Interviewer: What is the target?

Designer: The epsilon chain of ATP synthase from an unclassified Eubacteriales bacterium, or possibly one domain of it. The site is a patch of strands and adjoining loops, with both hydrophobic and charged side chains.

Interviewer: The target sequence is: MSDKKIRLQISTPDRDFYNGDVDMVVVKSVTGEMGILPHHLALATILDVGILKIKNENVEKQAVLNGGFMEIKNSVVSILTDSAEWPEEIDLERAKQAKERAEERLKMKDADIDFDRAEFALKKAINRIKNLENK

The starting design, a 64-residue minibinder, is: MDKKEKRKRRLRRILVVLRRRLKRLLRMDKENKKKKDKDKKNEIIRKIIRELIRIFRRFAEKLD

Folding the sequences together gives this model.
Amino acid sequence: MSDKKIRLQISTPDRDFYNGDVDMVVVKSVTGEMGILPHHLALATILDVGILKIKNENVEKQAVLNGGFMEIKNSVVSILTDSAEWPEEIDLERAKQAKERAEERLKMKDADIDFDRAEFALKKAINRIKNLENK
Amino acid sequence: MDKKEKRKRRLRRILVVLRRRLKRLLRMDKENKKKKDKDKKNEIIRKIIRELIRIFRRFAEKLD
Repeated sequence: MSDKKIRLQISTPDRDFYNGDVDMVVVKSVTGEMGILPHHLALATILDVGILKIKNENVEKQAVLNGGFMEIKNSVVSILTDSAEWPEEIDLERAKQAKERAEERLKMKDADIDFDRAEFALKKAINRIKNLENK
Repeated sequence: MDKKEKRKRRLRRILVVLRRRLKRLLRMDKENKKKKDKDKKNEIIRKIIRELIRIFRRFAEKLD
């Protein structure tokens, strides 16, 4: 029996998305995928668009995390993100349409459009679709 | 205390933490420019600064 847990706290501007003690958290940082266990060294980094995995007592939950900031300190993992979604909250048809719109904007248009914003929108759409395919 | 006021109190605490982190990163970025160091760590710090500013604004919008 492990008595060591991570306190995971995830907030969006709209709600407290998660607050609980868990065995392991997997996130995608901008430098790669990270697994976080109890007593992880202190760290602050930004998150990429990816799938959050929360592992607790042999159960895994997955959610979309669409970027954000993560801080690890004293076995507390604090994540602040613009948006986070559970699989049941995702509208697949809207995610597919957002993907198509983002792909169109990335096809070398003449205007100096903010390609970073279009790329970010594409990443979010793909991530939402992938989350539904995993569950 | 109603749920709306609890969330606003948490948001204010989050914003204080974010402001402190941003100040530290801005100092690190300023010191790296003085050394004219162009390694990948400098690029990551600037990405973190931009993301923190964006997140700060998003959370602050919900505080009114």

How are changes judged?

Designer: Each step alters the best design so far, which faces the target with two helices, and is compared with it. All structures and effects on binding are computed predictions, not measurements.

Interviewer: The first step changes the binder's Ile48 to Asn and Lys62 to Glu, both in helix 2. Would that variant beat the starting design?

Designer: Probably not; it is predicted to fall short, with no reliable placement on the target. Ile48 lies against the target's Ile46, while Lys62 touches its Pro13 and forms a salt bridge with its Asp14. A polar group at a hydrophobic contact could hurt, as could an acid facing an acid.

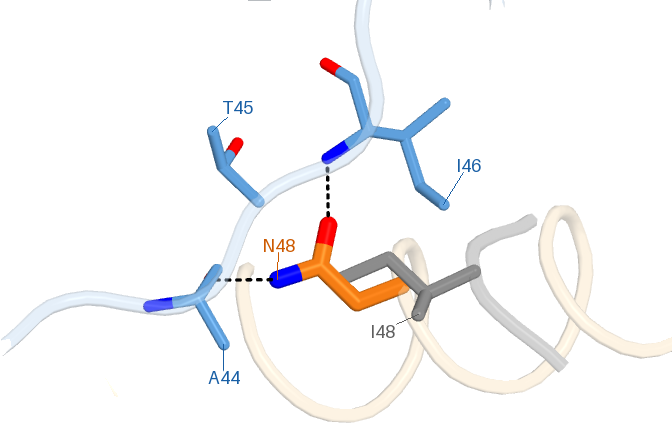
Ile48 to Asn near the target's Ala44, Thr45 and Ile46, with the old side chain gray, the new one orange and target residues blue. These views use one predicted model apiece and draw its polar contacts as dashes; the description keeps to bonds found in a majority of the models.

Interviewer: Which way does Ile55 to Leu, in helix 2, shift affinity?

Designer: Upward, by the prediction. Ile55 meets the target's Gly68 and Phe69; leucine keeps those and also reaches Leu80 and Thr81. It branches farther from the backbone, which may fit this surface better. The binder's Arg10 also gains a hydrogen bond to the backbone of the target's Arg15. Leu55 is carried forward.

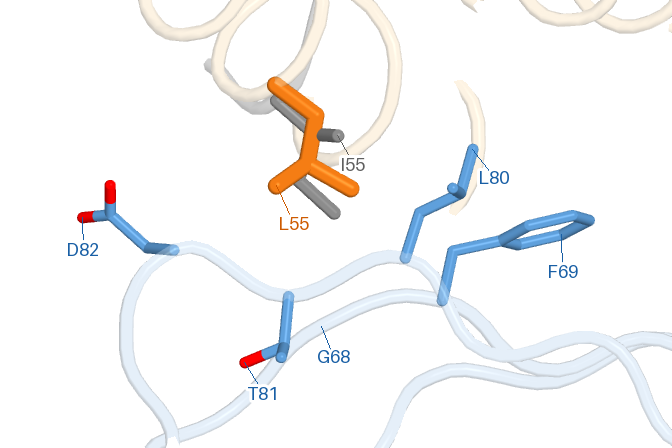
Ile55 to Leu, with the target's Gly68, Phe69, Leu80, Thr81 and Asp82.

Interviewer: What do Leu11 to Val in helix 1 and Lys47 to Met in helix 2 do to binding?

Designer: They are predicted to improve it, and both stay. Lys47 only grazes the target's Ile46, whereas methionine settles against it, plausibly because an uncharged chain suits that hydrophobic neighbor. Val11 has less contact with the target's Pro13 than leucine does. Elsewhere, the binder's Ile48 gains the target's Thr45, and its Phe59 loses Ser11 and Leu80. Neither change can take the credit alone.

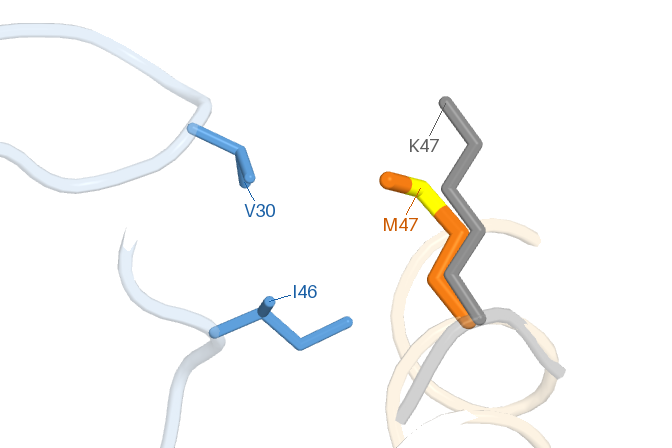
Lys47 to Met, with the target's Val30 and Ile46.

Interviewer: Take Arg7 to Lys, Leu18 to Ala, Leu52 to Met and Leu55 to Tyr. What follows for target engagement?

Designer: Probably much weaker engagement; the model finds no convincing arrangement. Arg7 only brushes the target's Asp14, but the leucines are central: Leu18 meets its Leu80, Leu52 its Phe69, and Leu55 both, along with Gly68 and Thr81. Alanine may leave a gap and tyrosine may crowd the surface, though their effects can't be separated.

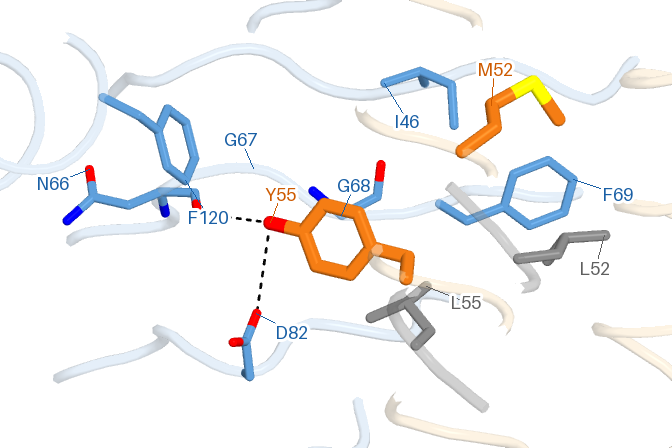
Leu55 to Tyr and Leu52 to Met, with target residues including Ile46, Gly68, Phe69 and Asp82.

Interviewer: Suppose Leu18 becomes Ile and Arg21 becomes Lys, both in helix 1. Does that outdo the best design so far?

Designer: Most likely, yes, and the predicted gain carries both forward. Ile18 still rests on the target's Leu80. Lys21 preserves the salt bridge to the target's Glu71, while its chain shifts from that residue onto Phe69. Meanwhile, the binder's Ile14 loses its packing with Leu80, and its Leu55 loses Phe69, so the contacts don't clearly explain the gain.

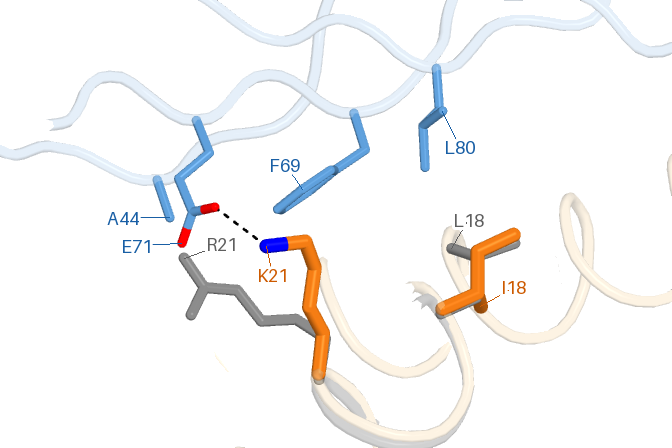
Arg21 to Lys and Leu18 to Ile, with the target's Ala44, Phe69, Glu71 and Leu80.

Interviewer: Where does affinity go with Arg7 to Asn, Ile44 to Phe, Ile48 to Met and Glu51 to Val?

Designer: It is expected to rise, and all four are kept. In helix 1, Asn7 replaces a faint touch on the target's Asp14 with a hydrogen bond to its Pro13 backbone. In helix 2, Ile44 has no lasting contact, but phenylalanine reaches the target's Val30, Thr45 and Ile46. Met48 retains the target's Ala44, Ile46 and Phe69, dropping Thr45. Val51 stays on Ile46 but gives up glutamate's contact with Gly68, including a backbone hydrogen bond. Fuller hydrophobic cover around Ile46 may outweigh that loss.

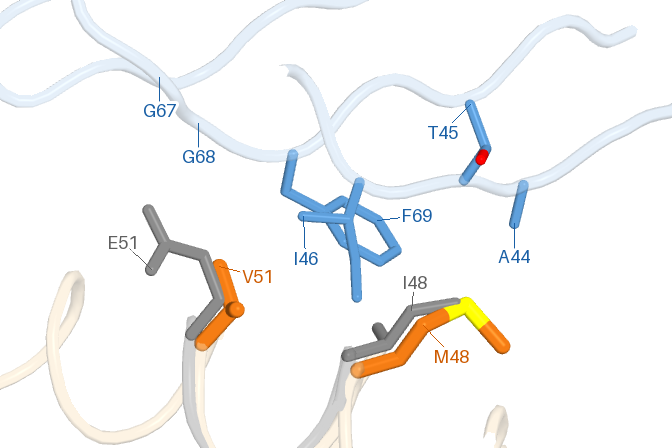
Ile48 to Met and Glu51 to Val, with target residues including Ala44, Ile46, Gly68 and Phe69.

Interviewer: And binding with Asn7 to Gln, Arg24 to Lys, Phe59 to Leu and Lys62 to Asn?

Designer: Severely impaired in the prediction, with no dependable docking. Asn7's hydrogen bond may depend on its length, as may Arg24's salt bridge to the target's Glu71. Phe59 covers the target's Ser11, Thr12 and Pro13, and leucine offers less surface. Asn62 lacks the charge to pair with the target's Asp14. Any of these could contribute.

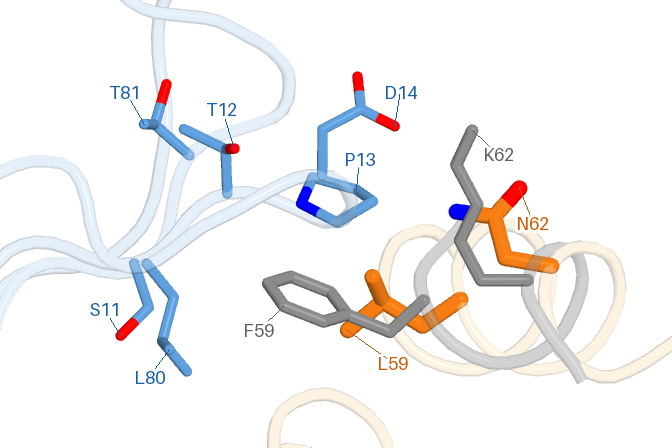
Phe59 to Leu and Lys62 to Asn, overlaid on the earlier design's pose, with target residues including Ser11, Thr12, Pro13 and Asp14.

Interviewer: How does engagement respond to Lys40 to Glu with Lys41 to Glu?

Designer: Probably no change in the model, so the best design so far stands. Neither helix 2 position has a stable target contact before or after, which likely explains why reversing their charges matters so little.

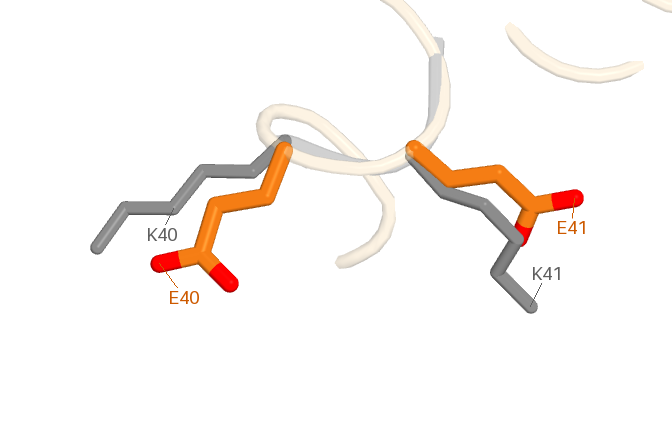
Lys40 to Glu and Lys41 to Glu, with no target residue close enough to draw.

Interviewer: Would a variant with Lys3 to Glu bind better?

Designer: Probably not; the two are predicted to be even. Position 3, near the start of helix 1, makes no persistent target contact with either side chain. Lysine stays.

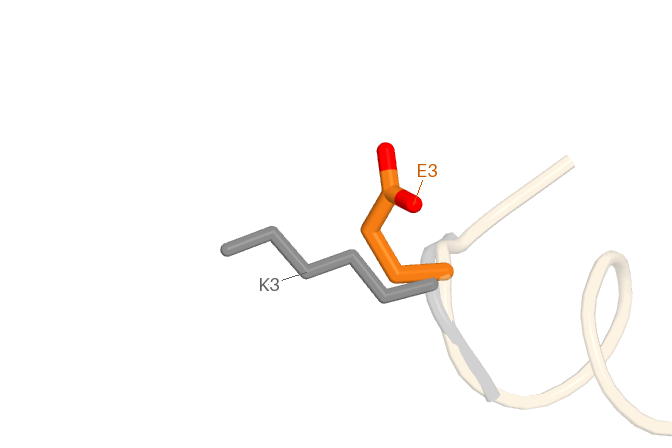
Lys3 to Glu, with no target residue near enough to show.

Interviewer: In which direction does Arg58 to Asp move affinity?

Designer: Sharply downward in the prediction, and the binder no longer has a credible pose. Arg58, in helix 2, forms a salt bridge with the target's Asp82. Aspartate presumably turns attraction into repulsion. Because this change comes alone, the drop can be assigned to this position.

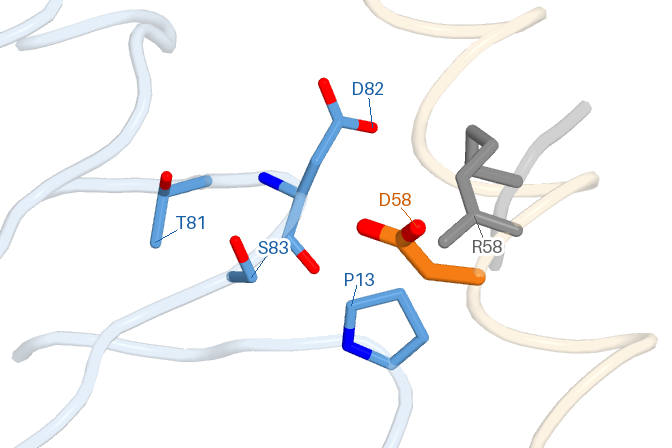
Arg58 to Asp, overlaid on the earlier design's pose, with the target's Pro13, Thr81, Asp82 and Ser83.

Interviewer: In brief, what about Phe44 to Glu, Met48 to Ala, Val51 to Ile and Leu52 to Phe?

Designer: They impair predicted binding and are dropped. Glu44 loses the ring's contacts with the target's Val30, Thr45 and Ile46. Ala48 holds Ile46 but no longer reaches Ala44 or Phe69. Ile51 adds the target's Gly68, and Phe52 remains on its Phe69.

The rest shifts too. The binder's Met47 moves from Ile46 to Val30, and its Ile14 regains Leu80. Its Arg24 loses the bridge to Glu71, and its Arg54 trades a bridge to Asp82 for contact with Phe120. Thinner hydrophobic cover and lost salt bridges are both plausible causes.

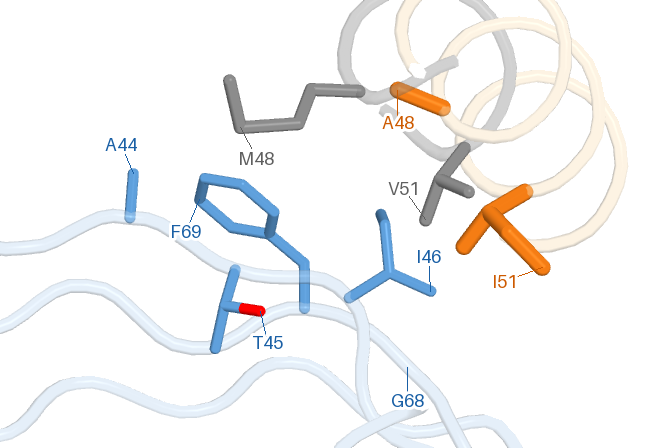
Met48 to Ala and Val51 to Ile, with the target's Ala44, Thr45, Ile46, Gly68 and Phe69.

Interviewer: Predict engagement after Phe44 to Tyr, Leu55 to Met, Arg58 to His and Lys62 to Arg.

Designer: Probably far weaker. Tyr44 hydrogen-bonds to the target's Thr45 and Ile46 backbone, but of phenylalanine's packing it retains only Ile46. Met55 keeps the target's Leu80, Thr81 and Asp82 while losing Gly68. His58 offers Asp82 a hydrogen bond in place of a salt bridge, and Arg62 preserves lysine's contacts. Histidine is mostly neutral, so lost charge at 58 would fit the aspartate result, but it isn't isolated here.

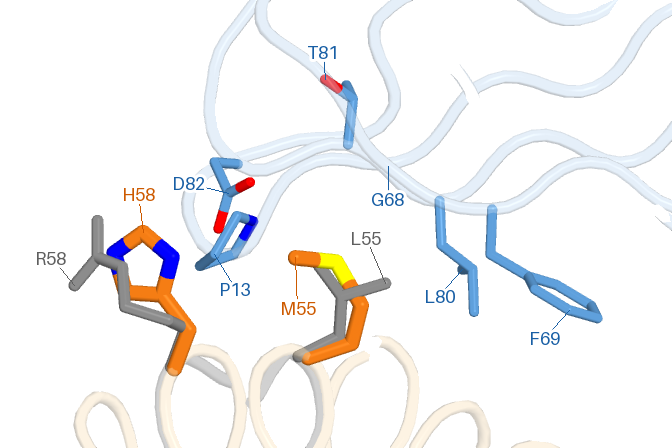
Leu55 to Met and Arg58 to His, with target residues including Gly68, Leu80, Thr81 and Asp82.

Interviewer: If Ile14 to Thr were combined with Lys40 to Glu, would that beat the best design so far?

Designer: Probably not; they come out level in the prediction, and neither change is kept. Ile14, in helix 1, only skims the target's Ser11 and Leu80, and threonine skims just Leu80, so there seems little to lose. Glu40 makes no lasting contact. The binder's Arg10 and Lys62 add packing against the target's Asp16 and Asp14, respectively, without evident benefit.

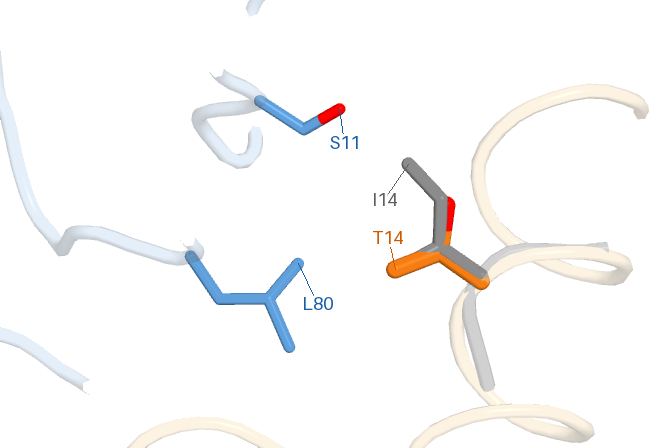
Ile14 to Thr, with the target's Ser11 and Leu80.

Interviewer: Which way does Lys40 to Glu shift affinity on its own?

Designer: Neither way; predicted affinity is about the same. Neither side chain engages the target, consistent with the earlier steps containing this change. Lys40 remains.

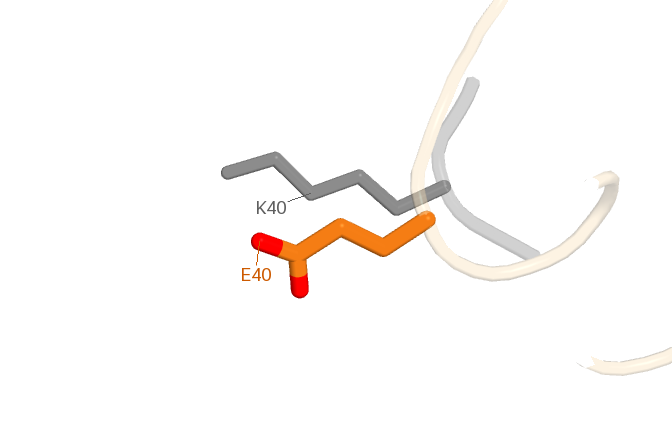
Lys40 to Glu, with no target residue within drawing range.

Interviewer: What is the effect on binding of Arg19 to Lys and Leu25 to Ile, in helix 1?

Designer: Essentially none is predicted, so neither is adopted. Position 19 has no regular target partner either way. Ile25 turns a light touch on the target's Phe69 into firmer packing. The binder's Lys21 gains the target's Leu80 and its Leu55 regains Phe69, but its Phe44 loses Val30. These shifts may cancel or simply be minor.

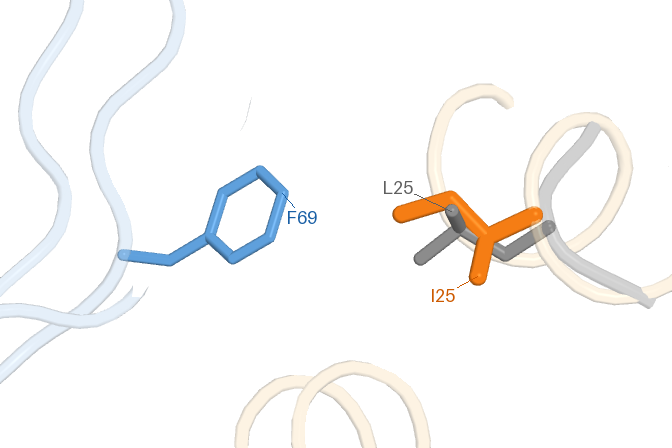
Leu25 to Ile, with the target's Phe69.

Interviewer: And the consequence of Lys33 to Glu for engagement?

Designer: Probably no change in the model. This helix 1 position holds no consistent contact with the target under either charge, and lysine stays.

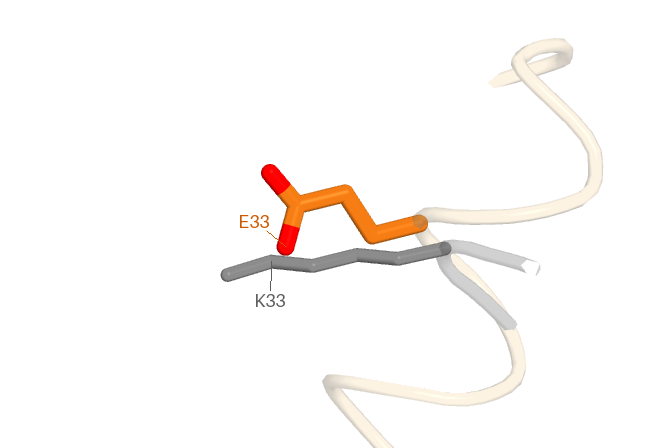
Lys33 to Glu, with no target residue close enough to appear.

Interviewer: Which design is best overall?

Designer: The one from the sixth step, carrying Asn7, Val11, Ile18, Lys21, Phe44, Met47, Met48, Val51 and Leu55. It is predicted to bind far better than the start, with a confidently modelled interface.

Its sequence is: MDKKEKNKRRVRRILVVIRRKLKRLLRMDKENKKKKDKDKKNEFIRMMIRVLIRLFRRFAEKLD

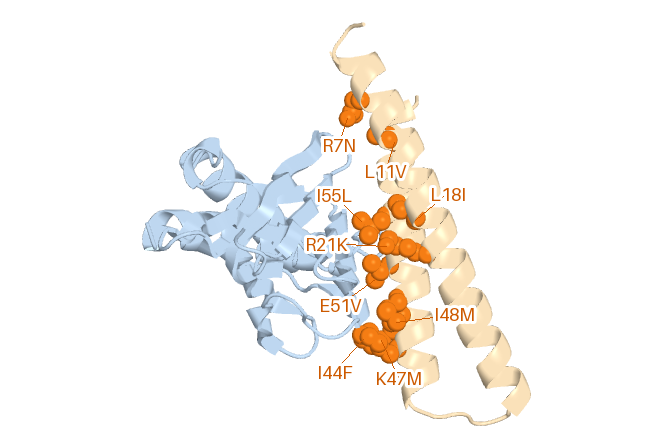
The whole final complex, with the target pale blue, the binder pale orange and side chains that differ from the start as orange spheres.

Interviewer: What does this target want from a binder?

Designer: The predictions favor a hydrophobic center edged with positive charge. The binder's Phe44, Met47, Met48 and Val51 surround the target's Ile46, while Met48 and Leu52 meet its Phe69. Medium-sized aliphatic residues, Ile18 and Leu55, cover its Leu80, and Phe59 lays a ring over its Ser11 to Pro13. Leucine over isoleucine at 55 is the only gain isolated to one change.

Around that center, the binder's Arg10 pairs with the target's Asp16, Lys21 and Arg24 with Glu71, Arg54 and Arg58 with Asp82, and Lys62 with Asp14. Asn7 and Arg10 add hydrogen bonds to the target's backbone around Pro13.

The clearest thing to avoid is an acid at binder position 58. Grouped changes also argue, less firmly, against small or polar residues in the center, tyrosine or methionine at 55, and losing the positive charge at 62. Charge reversals at binder positions 3, 33, 40 and 41 leave predicted binding about the same.